# Mutating a nanobody against a DUF4406 domain-containing protein

Target, a DUF4406 domain-containing protein: MKIYISGKISGTDLTETRKRFAAVAKVMKRLGVEPVNPLENGLSEHDSWEAHMLKDIADLLQCKAIYMLQGWQESKGARIEYYIATKKRMPIMYEVEQAMISENE

Starting nanobody binder (both chains numbered sequentially): EVQLVESGGGLVQAGGSLRLFCAASGFTVSDYTMAWLRQAPGKRREWVALINNEGRAVYADSVKDRFTISRDNAKNTVSLQMNSLKPEDTAIYFCARFPPGPNPLWGQGTQVTVSS

This is the structural model for those sequences.
């Protein structure tokens, strides 16, 4: 079962963002899930936003579910992936729901 | 305390059916994605079904159209209906909460054995 990891990448500290995506992927592997991490898809910072987006959508469409990291709403790419998942009726999971952010603030 | 307890496993002949149950305490199952995992002897753990907080379900291809995940919010339980069972479905079945939070959460498991 493949699960796509979606979140904000552009405009972040990429070192910390790679660690964050990798940590989620590691937990998924422990649970027997095949994580799809867009930061490990063979593209680099030298590839265009459009090339990244095309690869990401192709990979997303091979997944059974999508996992939305906290802050995904600030990302154009993650919002596009969310829209596709909604239209495909793909189960959507949220990091935020686990945190119950409004109750912890 | 957060806890998951699986039950309903047993021995069944090929082609038979079983229903597994997962009782959750310390949290509300409808606030999370809940999943059934299985692990056969000598194999890696695999996801077989999930149900998200909105009630949408997906299945591994190997169990699609044979297994059904559902939840009972009043009892705070998740269940797995397993039909047309095959010997390759023999495994320990675990209920899991995902995202797992700081620590992955699953129960002790329930054994399902399918004889030919």
């Amino acid at each position: 079962m493949k699960i796509y990891i979606s979140g904000k990448i552009s405009g972040t500290d990429l070192t910390e963002t790679r660690k964050r995506f990798a940590a989620v992927a590691k937990v998924m592997k422990r649970l027997g899930v095949e994580p799809v991490n867009p930061l490990e898809n063979g593209l680099s910072e030298h590839d265009s936003w459009e090339a990244h987006m095309l690869k990401d959508i192709a990979d997303l469409l091979q997944c059974k579910a999508i996992y939305m990291l906290q802050g995904w709403q600030e990302s154009k790419g993650a919002r596009i992936e969310y829209y596709i998942a909604t239209k495909k009726r793909m189960p959507i999971m949220y990091e935020v729901e686990q945190a119950m952010i409004s109750e912890n603030e | 305390e957060v806890q998951l307890v699986e039950s309903g496993g047993g021995l069944v002949q090929a082609g038979g059916s079983l229903r597994l149950f997962c009782a959750a305490s310390g949290f509300t199952v409808s606030d999370y994605t809940m999943a059934w995992l299985r692990q056969a002897p000598g194999k890696r753990r695999e996801w077989v079904a999930l149900i998200n907080n909105e009630g949408r379900a997906v299945y591994a291809d190997s169990v699609k159209d044979r297994f059904t995940i559902s939840r009972d919010n009043a009892k705070n339980t998740v269940s797995l209906q397993m039909n047309s069972l095959k010997p390759e479905d023999t495994a320990i079945y675990f209920c899991a909460r995902f995202p797992p939070g700081p620590n992955p959460l699953w129960g002790q498991g329930t054994q399902v054995t399918v004889s030919s």

Every structure and outcome here was predicted by computation rather than measured.

## 1. Positions 58 and 103

The first mutant changed the binder's valine 58 to alanine and asparagine 103 to arginine. Val58 in CDR2 had rested on target Met1, Lys64 and Pro91; Asn103 in CDR3 had no stable partner.

Predicted binding improved greatly over the starting design, making this mutant the baseline. Ala58 kept Lys64 and Pro91, Arg103 stayed free, and binder Arg56 gained target Met90. A smaller residue 58 may have let CDR2 settle closer, although neither mutation was tested alone.

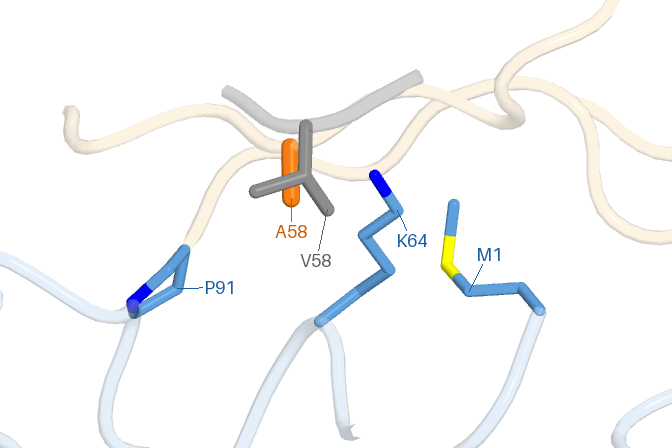
Valine 58 to alanine beside target Met1, Lys64 and Pro91, with the old side chain gray, the new one orange and target residues blue. These views use one predicted model apiece and draw its polar contacts as dashes; some don't hold up in repeat predictions, and the text doesn't count them.

## 2. Positions 52 and 98

Asparagine 52 went to arginine and phenylalanine 98 to isoleucine. Asn52 had touched target Pro91 and hydrogen-bonded to the Ile92 backbone, while Phe98 lay against target Met28, Leu31, Tyr67 and Met93.

Predicted association was strongly disfavored relative to the baseline. No reliable pose emerged, so the cause was uncertain, though two well-connected residues had been replaced at once.

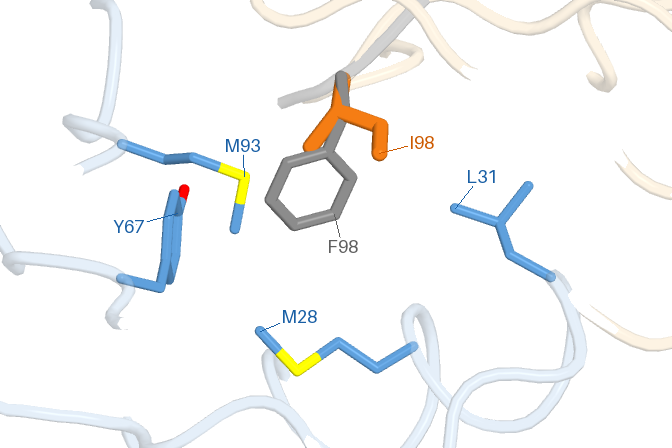
Phenylalanine 98 to isoleucine, with the mutant laid onto the earlier pose near target Met28, Leu31, Tyr67 and Met93.

## 3. Positions 52 and 59

This mutant changed asparagine 52 to leucine and tyrosine 59 to tryptophan. Asn52 had bonded to the target's Ile92 backbone; Tyr59 had only grazed target Met1 and Lys64.

The modelled complex formed far less readily, with no dependable pose. Leucine's side chain cannot hydrogen-bond, which may have mattered at position 52.

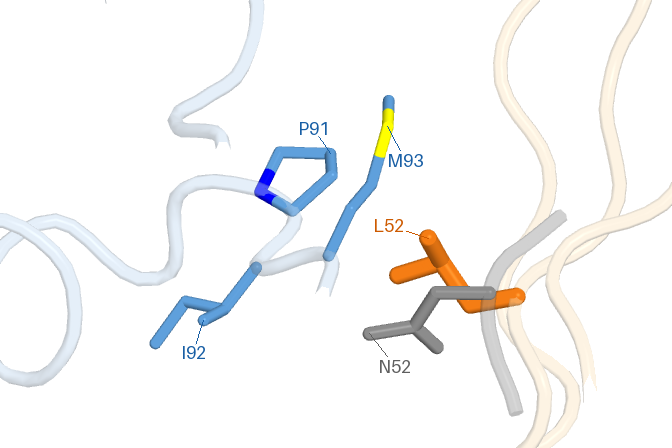
Asparagine 52 to leucine near target Pro91, Ile92 and Met93.

## 4. Positions 26, 33, 98 and 104

The mutations were glycine 26 to glutamine, threonine 33 to tryptophan, phenylalanine 98 to methionine and proline 104 to glutamine. Thr33 in CDR1 had shared target Met93 with Phe98, while Gly26 and Pro104 brushed target Asn104 and Arg30, respectively.

Predicted binding fell sharply, and the binder could not be placed with confidence. Tryptophan may have crowded Met93, but any of the four could have contributed.

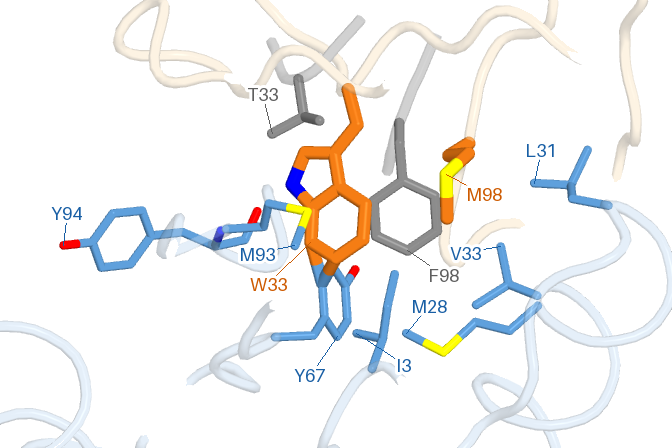
Phenylalanine 98 to methionine and threonine 33 to tryptophan near target Met28, Leu31, Tyr67 and Met93.

## 5. Positions 98 and 99

Phenylalanine 98 became valine and proline 99 became aspartate. Phe98 had covered the hydrophobic patch around target Met28, and Pro99 had touched target Val96.

Association was predicted to be much less favorable than the baseline's. Val98 scarcely reached target Leu31, Asp99 found no partner, and binder Pro100 lost target Val27. The patch was probably left uncovered, with nothing to replace the ring.

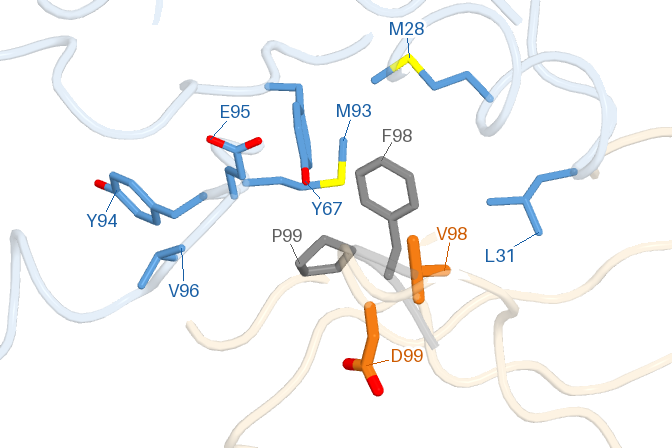
Phenylalanine 98 to valine and proline 99 to aspartate near target Met28, Leu31, Tyr67, Met93 and Val96.

## 6. Positions 33 and 100

Threonine 33 went to serine and proline 100 to threonine. Thr33 had touched target Met93, and Pro100 the target's helical Val27 and Leu31.

The complex formed less readily in the prediction. Ser33 kept Met93, but Thr100 made no lasting contact, and binder Trp47 and Leu50 lost packing on target Leu31 and Met1. Reduced nonpolar contact was a plausible cause.

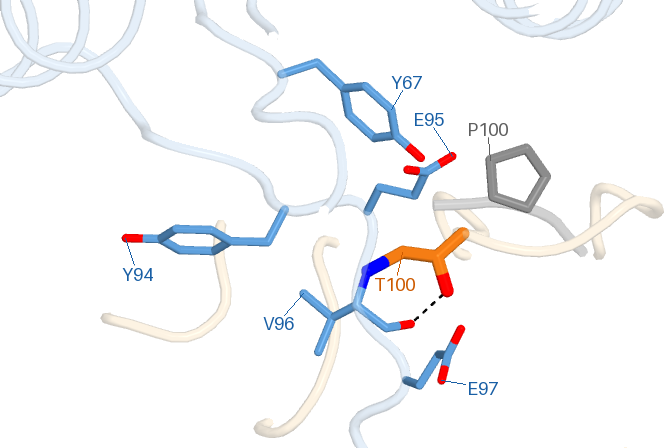
Proline 100 to threonine, with the old binder laid onto the new pose near target Tyr94, Glu95, Val96 and Glu97.

## 7. Positions 33, 57, 98 and 102

This mutant combined threonine 33 to aspartate, alanine 57 to threonine, phenylalanine 98 to isoleucine and proline 102 to leucine. Thr33 had touched target Met93, Ala57 had skimmed target Pro91, Phe98 had covered the hydrophobic patch, and Pro102 had no steady partner.

Predicted binding improved, and this became the baseline. The pose shifted: Asp33 and Ile98 met Met93, while Leu102 took over target Met28 and Tyr67 and added Val27. Binder Pro100 moved to target Val96 and Glu97, and binder Gly101 formed backbone hydrogen bonds with target Tyr94 and Glu95. Leu102 plausibly compensated for the lost ring, help that Ile98 had lacked in mutant 2.

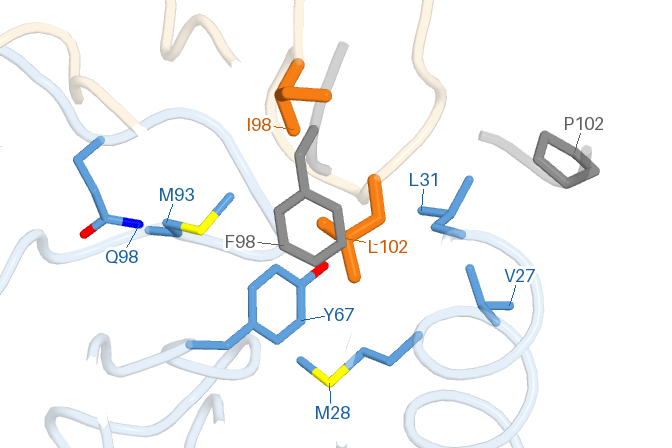
Phenylalanine 98 to isoleucine and proline 102 to leucine near target Val27, Met28, Tyr67 and Met93.

## 8. Positions 33, 100 and 102

The mutations were aspartate 33 to phenylalanine, proline 100 to leucine and leucine 102 to tryptophan. Asp33 had touched target Met93, Pro100 target Val96 and Glu97, and Leu102 the hydrophobic patch.

Modelled association was heavily disfavored against the baseline. Trp102 spread across the patch and hydrogen-bonded to target Tyr67, but Leu100 made only glancing contacts and binder Gly101 lost both backbone bonds. The added bulk probably pushed CDR3 off the target's strand.

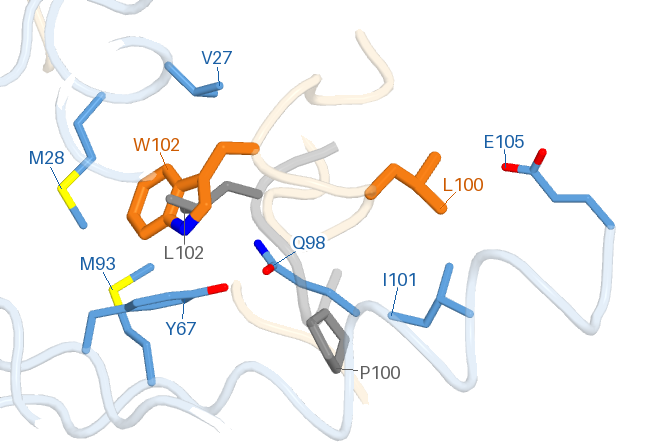
Leucine 102 to tryptophan and proline 100 to leucine near target Val27, Met28, Tyr67 and Gln98.

## 9. Positions 56, 57 and 104

Arginine 56 became glutamate, threonine 57 valine and proline 104 isoleucine. Arg56 had lain along target Arg89 and Pro91, bonding to the Met90 backbone. Thr57 had grazed target Pro91, and Pro104 had touched target Leu31.

The predicted complex formed less readily. All three kept their packing partners, but the Met90 bond vanished, as did binder Asn52's bond to target Ile92. Glutamate cannot donate a hydrogen bond as arginine does, which may have outweighed any attraction to Arg89.

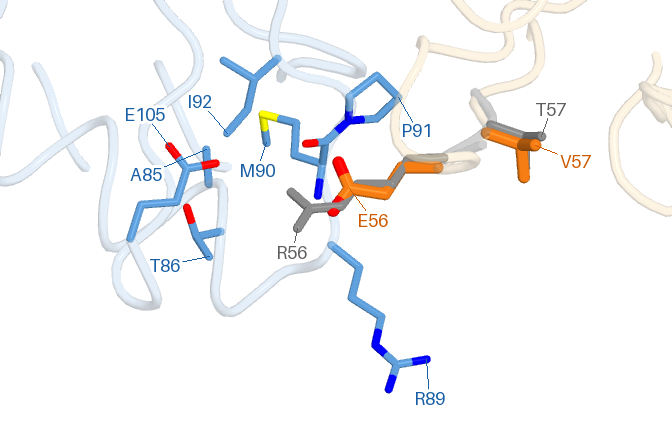
Arginine 56 to glutamate and threonine 57 to valine near target Arg89, Met90, Pro91 and Ile92.

## 10. Positions 58, 101 and 104

This mutant changed alanine 58 to glutamate, glycine 101 to serine and proline 104 to aspartate. Ala58 had touched target Met1, Lys64 and Pro91, Gly101 had paired with the target's backbone, and Pro104 had rested on target Leu31.

Predicted binding dropped steeply. Glu58 gained a salt bridge with Lys64, but the pose shifted, Ser101 lost the pairing, and Asp104 left Leu31. The new ion pair apparently could not offset those losses.

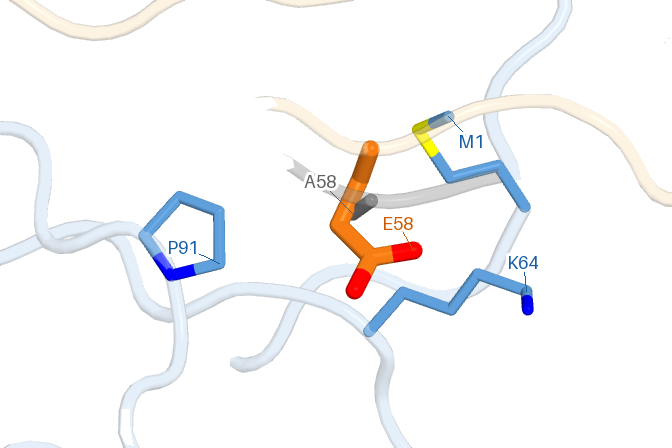
Alanine 58 to glutamate beside target Met1, Lys64 and Pro91.

## 11. Positions 98 and 101

Isoleucine 98 went to proline and glycine 101 to alanine. Ile98 had touched target Met93, and Gly101 had bonded to target Tyr94 and Glu95.

Predicted association was less favorable than the baseline's. Pro98 lost Met93, Ala101 lost both bonds, and binder Leu102 left target Met28 and Tyr67. Either mutation could have distorted CDR3 by restricting its backbone.

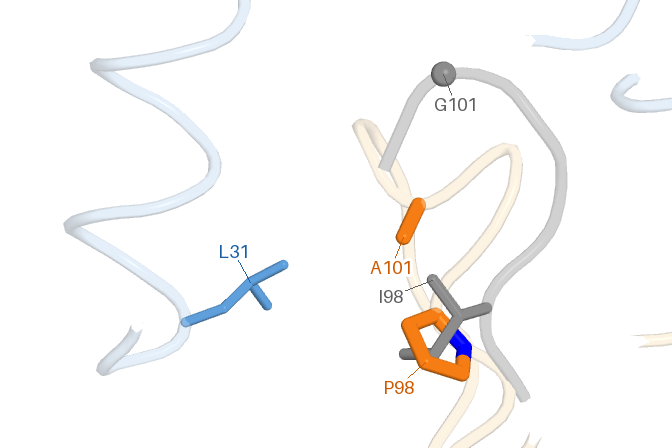
Glycine 101 to alanine and isoleucine 98 to proline, with the old binder laid onto the new pose near target Leu31.

## 12. Positions 59 and 98

Tyrosine 59, on the fringe of target Met1 and Lys64, became arginine. Isoleucine 98, against target Met93, became leucine.

The computed complex formed less readily. Arg59 stayed peripheral, Leu98 hardly reached Met93, and binder Gly101 lost its bond to target Tyr94. Isoleucine's branching may have supported this loop shape better.

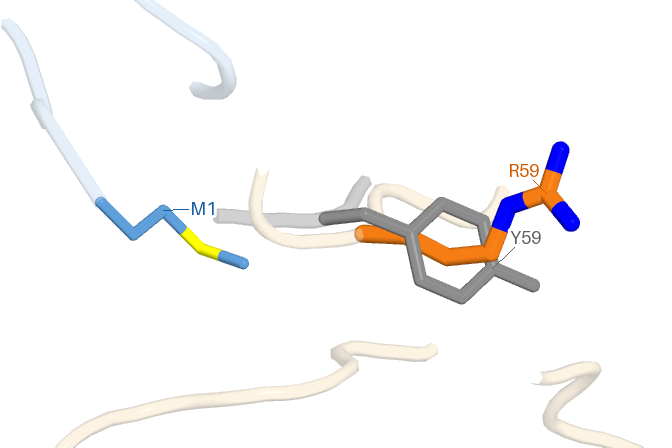
Tyrosine 59 to arginine near target Met1.

## 13. Positions 33, 100, 101 and 102

Aspartate 33 became glutamine, while proline 100, glycine 101 and leucine 102 all became tyrosine. Asp33 had touched target Met93, Pro100 and Gly101 had followed target Tyr94 through Glu97, and Leu102 had covered the hydrophobic patch.

Predicted binding was greatly reduced. Gln33 bonded to the Tyr94 backbone and Tyr100 lay along Glu95 through Glu97. However, Tyr101 kept only the Glu95 bond, and Tyr102 left the patch for target Val24 and Glu95. The new contacts probably could not replace the lost anchors.

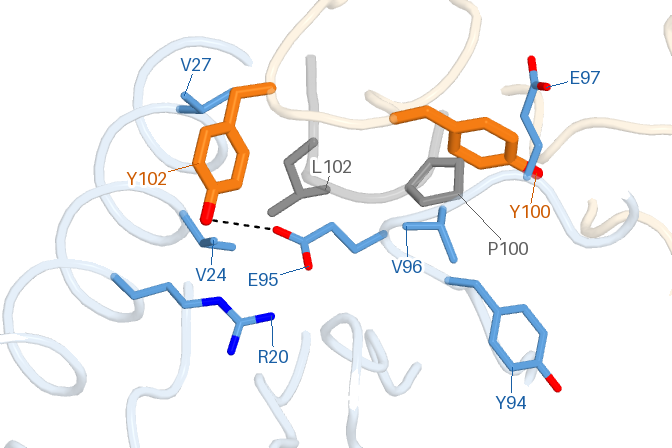
Leucine 102 and proline 100 to tyrosine, with the old binder laid onto the new pose near target Val24, Glu95, Val96 and Glu97.

## 14. Positions 52, 54 and 100

The mutations were asparagine 52 to aspartate, glutamate 54 to alanine and proline 100 to tyrosine. Asn52 had bonded to target Ile92, Glu54 had sat near the like-charged target Glu105, and Pro100 had touched target Val96 and Glu97.

Predicted association was favored over the baseline, which this mutant replaced. Asp52 preserved the bond, Ala54 removed the charge pairing, and Tyr100 added target Tyr94. Less repulsion and broader packing may both have helped. Unlike in mutant 13, Tyr100 had binder Gly101 and Leu102 beside it.

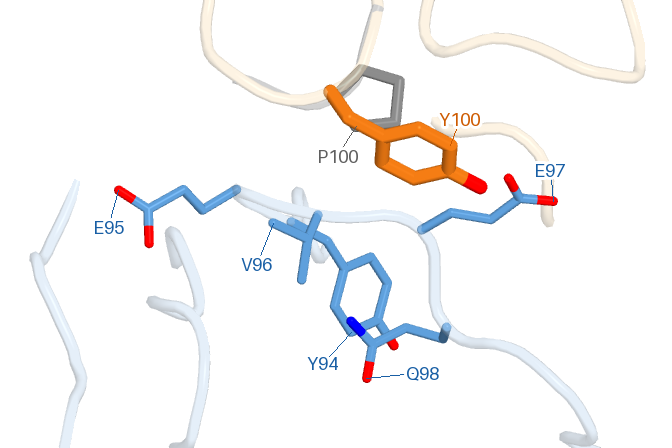
Proline 100 to tyrosine near target Tyr94, Glu95, Val96 and Glu97.

## 15. Positions 50 and 101

Leucine 50 went to phenylalanine and glycine 101 to lysine. Leu50 had touched target Met1 and Pro91, and Gly101 had bonded to target Tyr94 and Glu95.

The modelled complex formed much less readily. Phe50 traded Met1 for target Met93, and Lys101 kept only the Glu95 bond. Every replacement of Gly101 had lost the Tyr94 bond, suggesting that side chains fitted poorly there.

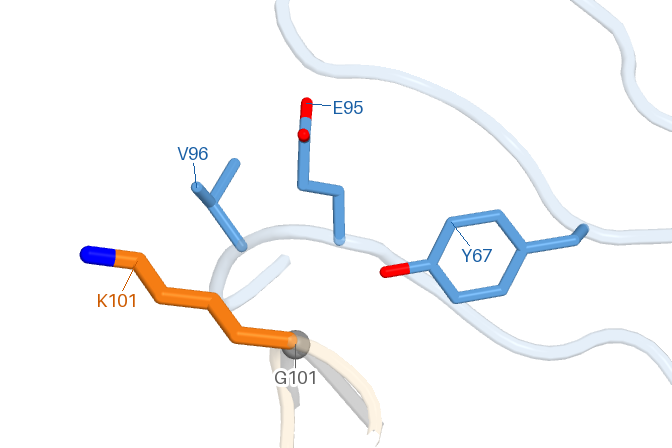
Glycine 101 to lysine near target Tyr67, Glu95 and Val96.

## 16. Positions 53 and 99

Asparagine 53 became arginine and proline 99 became glycine. Neither had held a steady target contact.

Predicted binding improved, giving a new baseline. Neither new residue engaged the target, but binder Asp33 and Leu102 regained target Met93 and Val27. The contacts did not settle why; glycine may have let CDR3 relax.

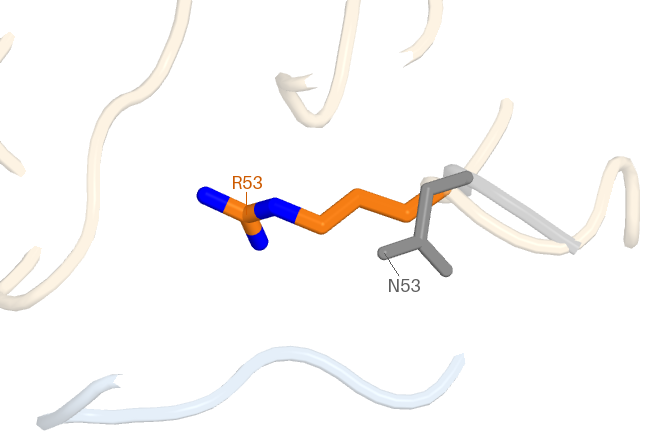
Asparagine 53 to arginine, with no target residue close enough to draw.

## The resulting design

Mutant 16, which also carried the mutations of mutants 1, 7 and 14, was the best overall. It had a confidently modelled interface and far better predicted binding than the start.

Its sequence: EVQLVESGGGLVQAGGSLRLFCAASGFTVSDYDMAWLRQAPGKRREWVALIDRAGRTAYADSVKDRFTISRDNAKNTVSLQMNSLKPEDTAIYFCARIGYGLRPLWGQGTQVTVSS

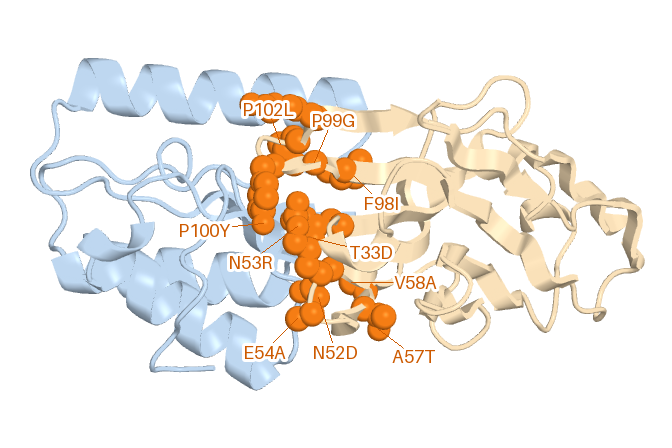
The final complex, with the target pale blue, the binder pale orange and side chains that differ from the start as orange spheres.

## What the predictions favored

In the binder's CDR3, the predictions favored Gly101 for backbone pairing with target Tyr94 and Glu95, flanked by aromatic Tyr100 along the target chain and aliphatic Leu102 on target Val27, Met28 and Tyr67. Branched Ile98 and small Asp33 covered target Met93, and nonpolar Pro104 rested on target Leu31.

In CDR2, they favored Leu50 and small Ala58 around target Pro91, short polar Asp52 bonding to the target's Ile92 backbone, and Arg56 bonding to that of Met90. The framework, unchanged in the final design, supplied Trp47 on target Met1 and Val33, Trp106 on target Leu31, and Asp61 in a salt bridge with target Lys64.

The predictions argued against any side chain at binder position 101, aromatics at 33 or 102, arginine or leucine at 52, and shrinking residue 98 without covering the hydrophobic patch another way. Because mutations always came in groups, these preferences remained inferences. Extra contacts were repeatedly a poor trade for the backbone hydrogen bonds.